The starting design is a helical minibinder of 85 residues, set against a cadherin domain of human Cadherin-11, a cell adhesion protein. Everything said here about structures and binding comes from computation, not measurement.

Target sequence: LAPSYIHEVQENAAAGTVVGRVHAKDPDAANSPIRYSIDRHTDLDRFFTINPEDGFIKTTKPLDREETAWLNITVFAAEIHNRHQEAKVPVAIRVLDVNDNAP

Starting binder: SSISKEMIEELAEMVEEFAEENELEDYEKYLLYDIADYMIETTDDDYIRTLLEWMRDILEDLAEEGLADEEAEEIINMIDELLSQ

Folding the sequences together gives this model.
Amino acid sequence: LAPSYIHEVQENAAAGTVVGRVHAKDPDAANSPIRYSIDRHTDLDRFFTINPEDGFIKTTKPLDREETAWLNITVFAAEIHNRHQEAKVPVAIRVLDVNDNAP
Amino acid sequence: SSISKEMIEELAEMVEEFAEENELEDYEKYLLYDIADYMIETTDDDYIRTLLEWMRDILEDLAEEGLADEEAEEIINMIDELLSQ
Repeated sequence: LAPSYIHEVQENAAAGTVVGRVHAKDPDAANSPIRYSIDRHTDLDRFFTINPEDGFIKTTKPLDREETAWLNITVFAAEIHNRHQEAKVPVAIRVLDVNDNAP
Repeated sequence: SSISKEMIEELAEMVEEFAEENELEDYEKYLLYDIADYMIETTDDDYIRTLLEWMRDILEDLAEEGLADEEAEEIINMIDELLSQ
């Protein structure tokens, strides 16, 4: 089981800010392209979007650390030619305080 | 914006109906629903074009799998019209 993905994003970062990337690999070396999507029930407020082709996650709107310091979403990864088998990838996203000069 | 908001709203409804009426996997439905919602919410034409391209690619793959290929092609044609604006 791969470790969960942990990424960071600054609070109040503009919409479209890159958070990180999910990269699923088939251990059996099948080189089928992978399609990514976010489990909507784990991001009901729609803070994130994922590029279905390359797995890069971006924000859709600014985040507020005072409201949430951590967001946990699930990303689906499925082979295009085997669409009935998908992997669920947990992704933790830490919302960073804009004040990064703490002592 | 040069992209018709009314056509985006119509497209979103068609895609949501397509996703609801066909036997898609949940992750496929969620992706189509998310793209449709983002097309409605954003005013950035470049982002809308990116979303349309993603939706088009997904529908083409589904049609190649034989899933409701005529319905998917109808939506793809509308996407192509929007991208030509």

The binder's second helix lays Y27 and Y30 against the target's F76, while its D34 and D37 form salt bridges with the target's R40 and R46. From the third helix, I58 and D61 meet the target's R35, and E65 meets R83.

## Position 30

The binder's Y30 lies against the target's D39, R40, H41 and F76, and hydrogen-bonds to H41. What does Y30→S do?

Predicted affinity is lower, and no reliable pose emerges. Serine keeps a hydroxyl but is probably too short to cover this surface.

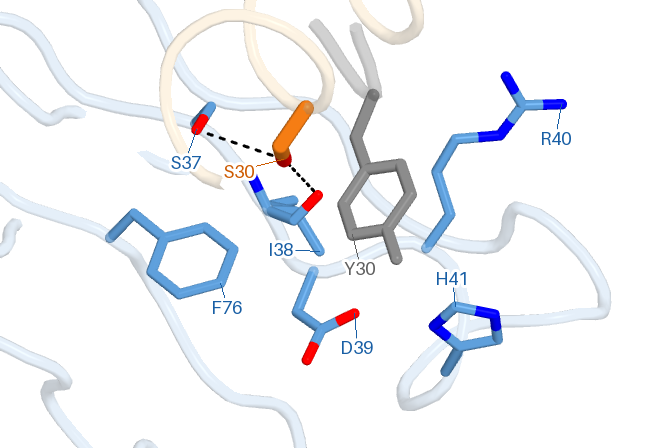
Y30→S near the target's R40, H41 and F76, with the old side chain gray, the new one orange and target residues blue. Only one of the repeated predictions is pictured each time, with dashes for its possible hydrogen bonds; a bond that most other predictions lack is treated as absent in the text.

## Position 58

The binder's I58 rests on the target's R35. How does I58→E fare beside that positive charge?

It is predicted to weaken binding, leaving the placement uncertain. Arginine also has a greasy stem, which may suit isoleucine better.

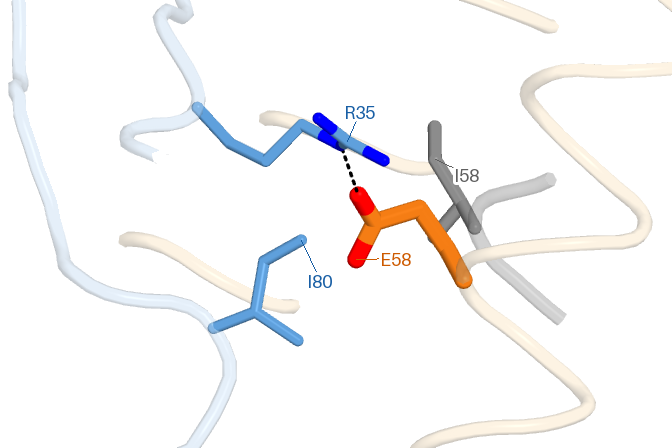
I58→E near the target's R35 and I80.

## Positions 25, 37 and 62

The binder's E25 hydrogen-bonds to the target's H84, D37 pairs with R40 and R46, and L62 grazes R83. What follows from E25→S, D37→S and L62→M together?

The modelled interaction gets weaker, with no settled pose. Losing D37's salt bridges could matter, but the three mutations cannot be separated.

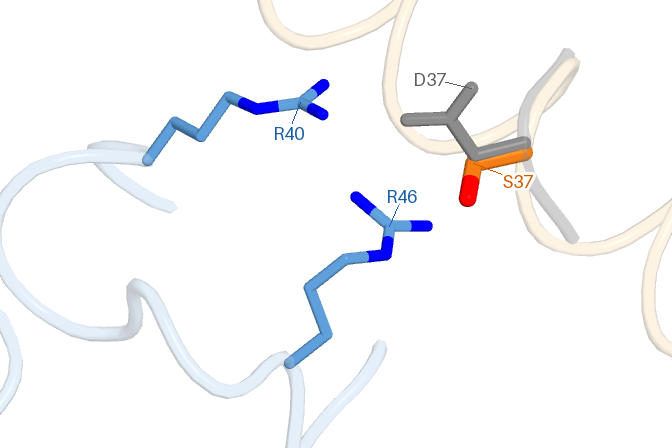
D37→S, overlaid on the earlier pose, near the target's R40 and R46.

## Position 62

The binder's L62 only brushes the target's R83. Does L62→A make a difference?

This mutant is expected to be a weaker binder and docks unreliably. So faint a contact hardly explains that; leucine may support the binder's own fold.

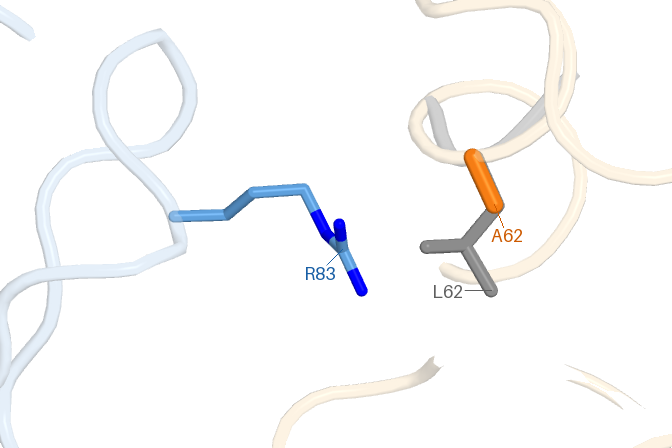
L62→A, overlaid on the earlier pose, near the target's R83.

## Position 38

The binder's Y38 touches the target's T49 and T60 and hydrogen-bonds to the backbone of F48. What happens with Y38→E?

Predicted affinity is higher. E38 forms a salt bridge with the target's R46 and a hydrogen bond with T49, so an acid seems to suit this positively charged edge. The mutant becomes the best design so far, and the next mutants build on it.

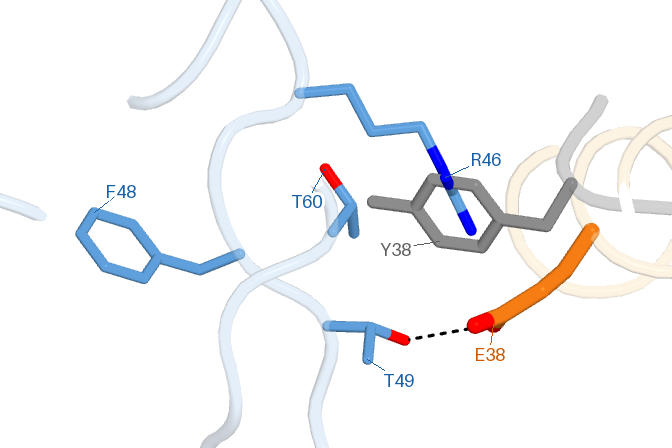
Y38→E near the target's R46, F48 and T49.

## Positions 27, 34 and 50

The binder's Y27 nestles among the target's F76, A78, R83 and E86, D34 pairs with R40 and R46, and T50 has no lasting contact. What about Y27→K, D34→T and T50→K?

The predicted effect is strongly negative, and no dependable pose remains. Two well-connected residues change at once, so this mutant alone cannot assign the cause.

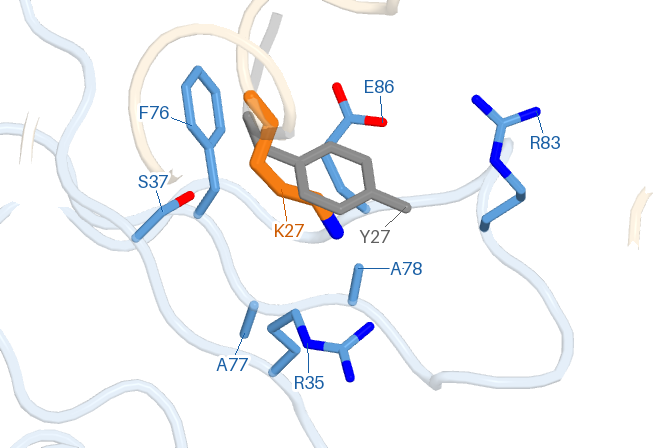
Y27→K, overlaid on the earlier pose, near the target's F76, A78 and R83.

## Position 27

Besides its packing, the binder's Y27 hydrogen-bonds to the backbone of the target's R83. What does Y27→K do alone?

The mutant is expected to be a much weaker binder, without a clear placement. Flexible lysine probably cannot replace the flat ring, and it brings positive charge near R83.

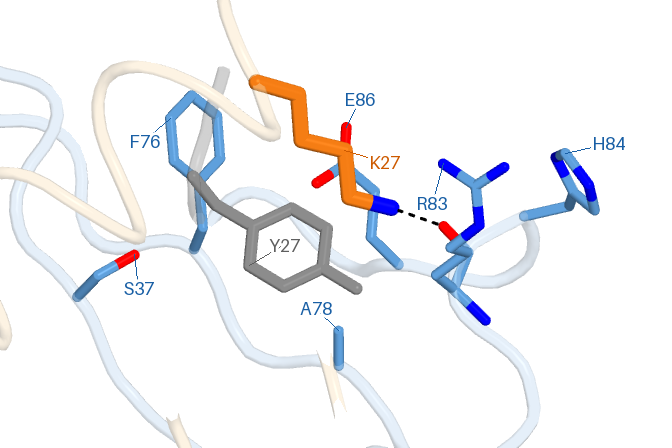
Y27→K near the target's F76, A78, R83 and E86.

## Position 34

And what of D34→T alone, where the binder's aspartate bridges the target's R40 and R46?

Predicted affinity is far lower, and the pose is uncertain. Threonine gives up the charge and probably offers too little surface in exchange.

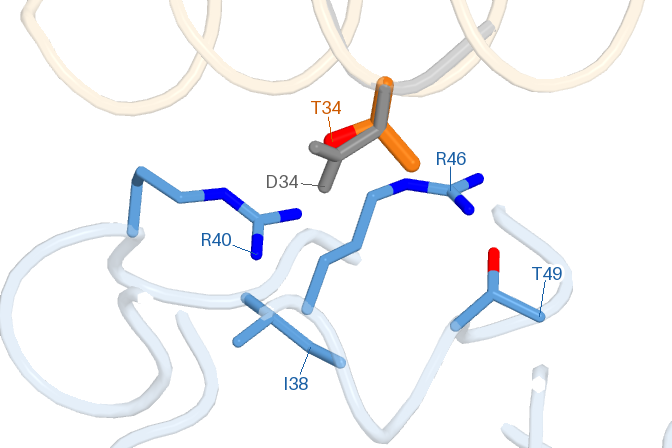
D34→T, overlaid on the earlier pose, near the target's R40 and R46.

## Position 30 again

The binder's Y30 still spans the target's D39, R40, H41 and F76. How does Y30→N compare?

The modelled interaction gets weaker. N30 reaches only F76, and the binder's Y27 loses its backbone hydrogen bond to the target's S37. A ring may steady this stretch better than a small amide.

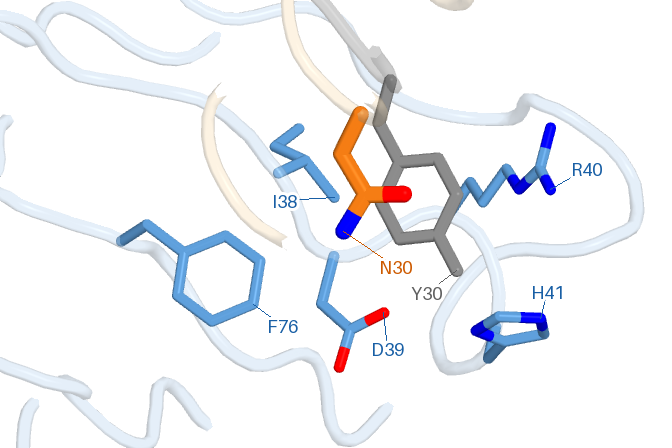
Y30→N near the target's R40, H41 and F76.

## Position 36

The binder's A36 makes no lasting contact with the target. What does A36→S bring?

Predicted affinity is essentially unchanged. Serine finds no partner either, and the mutation is not kept.

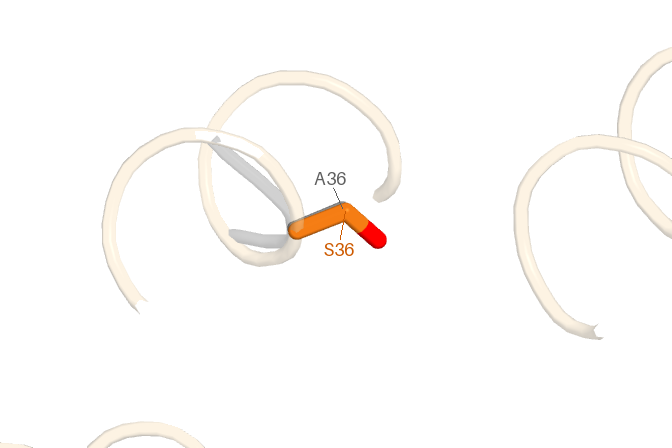
A36→S, with no target residue close enough to draw.

## Positions 27, 34 and 64

The binder's Y27 sits on the target's F76, D34 holds R40 and R46, and E64 has no steady partner. What if Y27→K and D34→T come with E64→D?

The combination is predicted to weaken binding greatly and yields no trustworthy pose. Either of the first two mutations does that alone, so we learn little about E64→D.

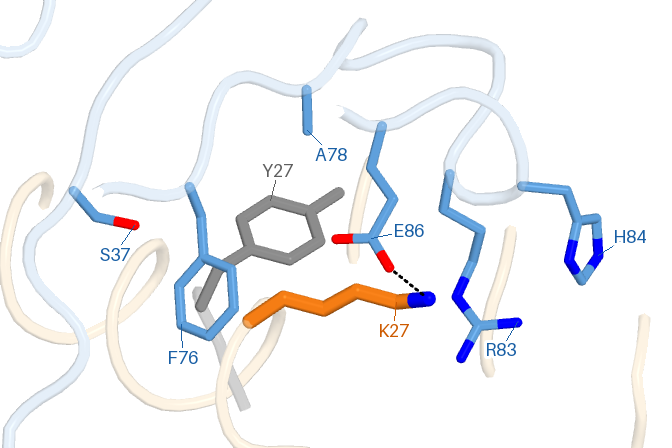
Y27→K near the target's F76, A78 and R83.

## Position 65

The binder's E65 lies against the target's R83. What does reversing its charge with E65→R do?

The modelled interaction gets much weaker, and the binder finds no firm placement. Repulsion between the two arginines is the likely reason.

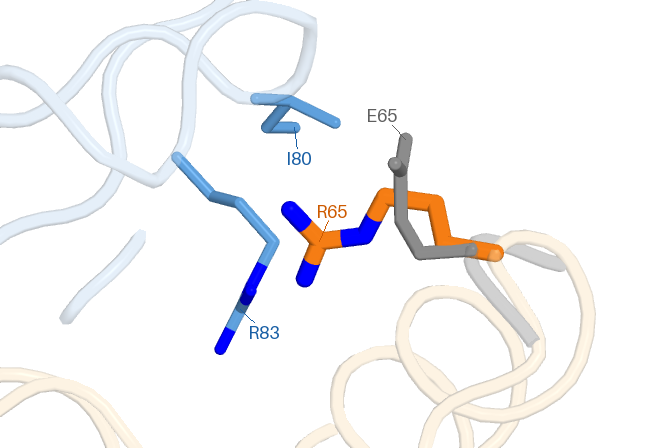
E65→R, overlaid on the earlier pose, near the target's I80 and R83.

## Positions 24, 30 and 67

The binder's loop residues L24 and L67 skim the target's R83, while Y30 covers F76 and its neighbours. How do L24→G, Y30→A and L67→R fare?

Predicted affinity is much lower, with no convincing pose. Removing the ring fits the earlier results at position 30, though the loop mutations may contribute.

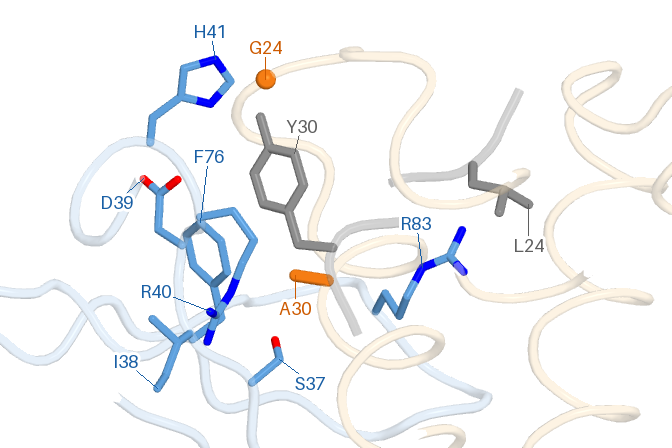
Y30→A and L24→G near the target's H41, F76 and R83.

## Positions 27, 30 and 41

The binder's Y27 and Y30 both touch the target's F76, and E41 has no steady contact. What comes of Y27→E, Y30→T and E41→Y?

The predicted effect is sharply negative, and docking becomes unreliable. Stripping both rings from F76 is a plausible cause, though no mutation is isolated.

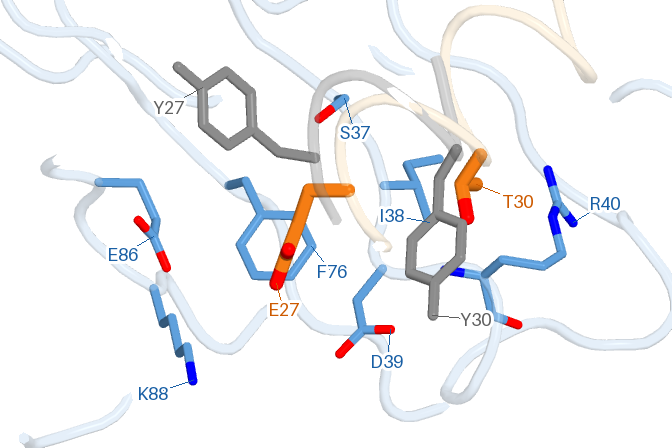
Y27→E and Y30→T, overlaid on the earlier pose, near the target's F76 and E86.

## Positions 30, 31 and 34

The binder's Y30 covers the target's D39, R40, H41 and F76, L31 touches R35, S37 and P52, and D34 pairs with R40 and R46. What happens with Y30→H, L31→T and D34→Y?

This mutant is expected to be a stronger binder, and its pose shifts. H30 keeps a ring on the target's F76 and hydrogen-bonds to E86, which T31 barely reaches. Y34 lies across S37, I38 and R40, while the binder's E38 gains a salt bridge to R40.

Aromatic packing may compensate for the lost charge, but the credit belongs to the set. All three mutations carry into the new best design so far.

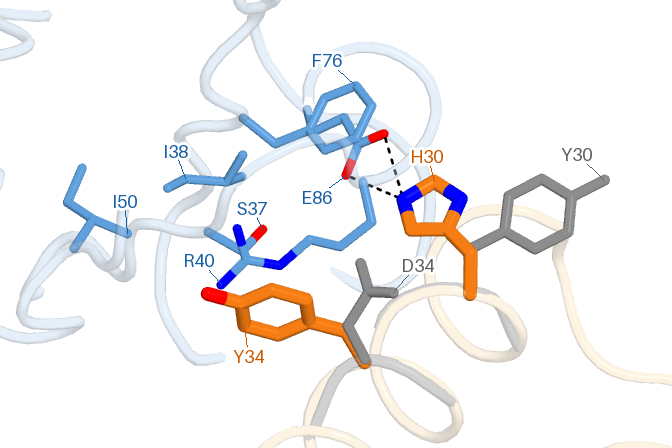
Y30→H and D34→Y, with the old binder overlaid on the new pose, near the target's S37, I38, R40 and F76.

## Position 34 again

The binder's Y34 now covers the target's S37, I38 and R40. What does another ring, Y34→H, do here?

It is predicted to weaken binding substantially, and no clear pose survives. Smaller and more polar, histidine probably cannot fill the same space.

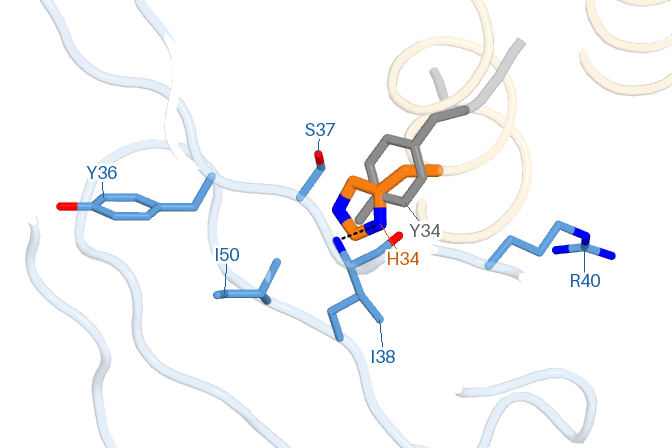
Y34→H near the target's S37, I38 and R40.

## Positions 25, 50 and 65

In the shifted pose, the binder's E25 grazes the target's R83 and H84, T50 touches P52 and E53, and E65 forms a salt bridge with R83. What about E25→V, T50→S and E65→R?

Predicted affinity is far lower. V25 touches R83 and S50 keeps P52, but R65 puts like charges together. That echoes E65→R alone, although the other mutations may share responsibility.

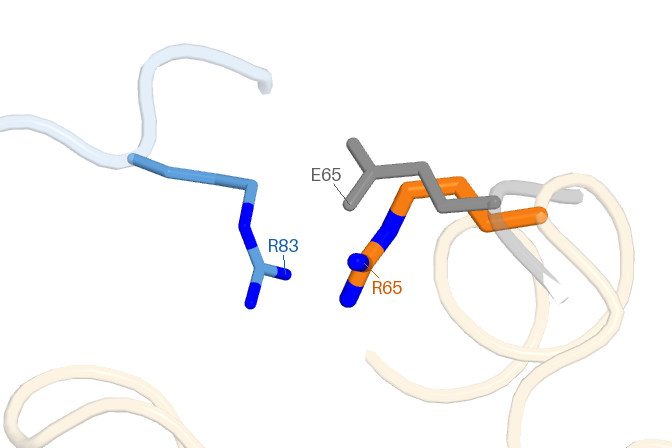
E65→R beside the target's R83.

## Position 31

The binder's T31 scarcely touches the target's E86. What does T31→L, restoring the original residue, do in this pose?

The modelled interaction gets much stronger, and the mutation is kept. L31 now rests on the target's R83, the binder's Y27 regains F76, and H30 trades its hydrogen bond with E86 for one with S37. Leucine probably suits the arginine's stem, and favors a helix more than threonine does.

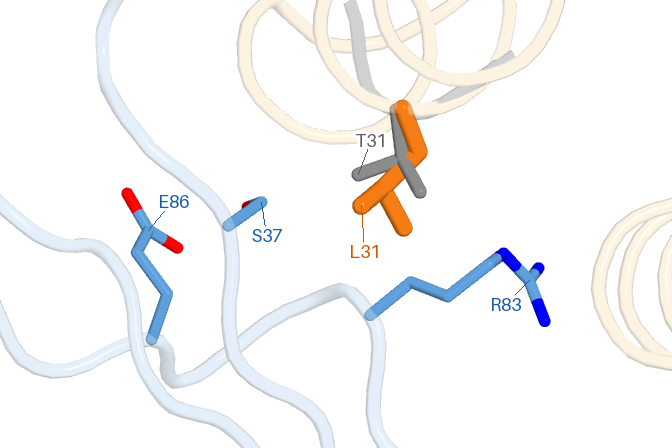
T31→L near the target's S37, R83 and E86.

## What the target wants

That last mutant is the best overall. It carries Y30→H, D34→Y and Y38→E, has a confidently modelled interface, and is expected to bind far more strongly than the start.

Final binder: SSISKEMIEELAEMVEEFAEENELEDYEKHLLYYIADEMIETTDDDYIRTLLEWMRDILEDLAEEGLADEEAEEIINMIDELLSQ

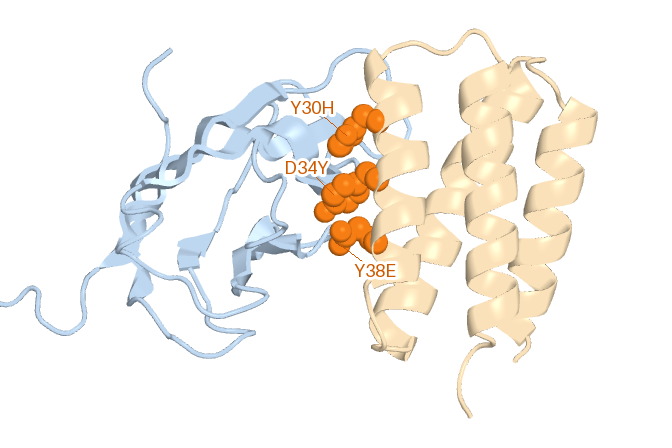
The final complex, with the target pale blue, the binder pale orange and side chains that differ from the start as orange spheres.

The predictions favor rings at binder positions 27 and 30, against the target's F76, and tyrosine at 34, across S37, I38 and R40. They favor an acid at 38, facing R40 and R46. Around the target's R83, the preferred design combines leucines at 31 and 62 with acids at 28, 61 and 65.

They disfavor lysine at 27, small side chains at 30, threonine or histidine at 34, and positive charge facing R83. Trimming L62 or charging I58 also lowered predicted affinity in the starting pose. Above all, they favor meeting this target's arginines in two ways, with acids at their tips and nonpolar surface along their stems.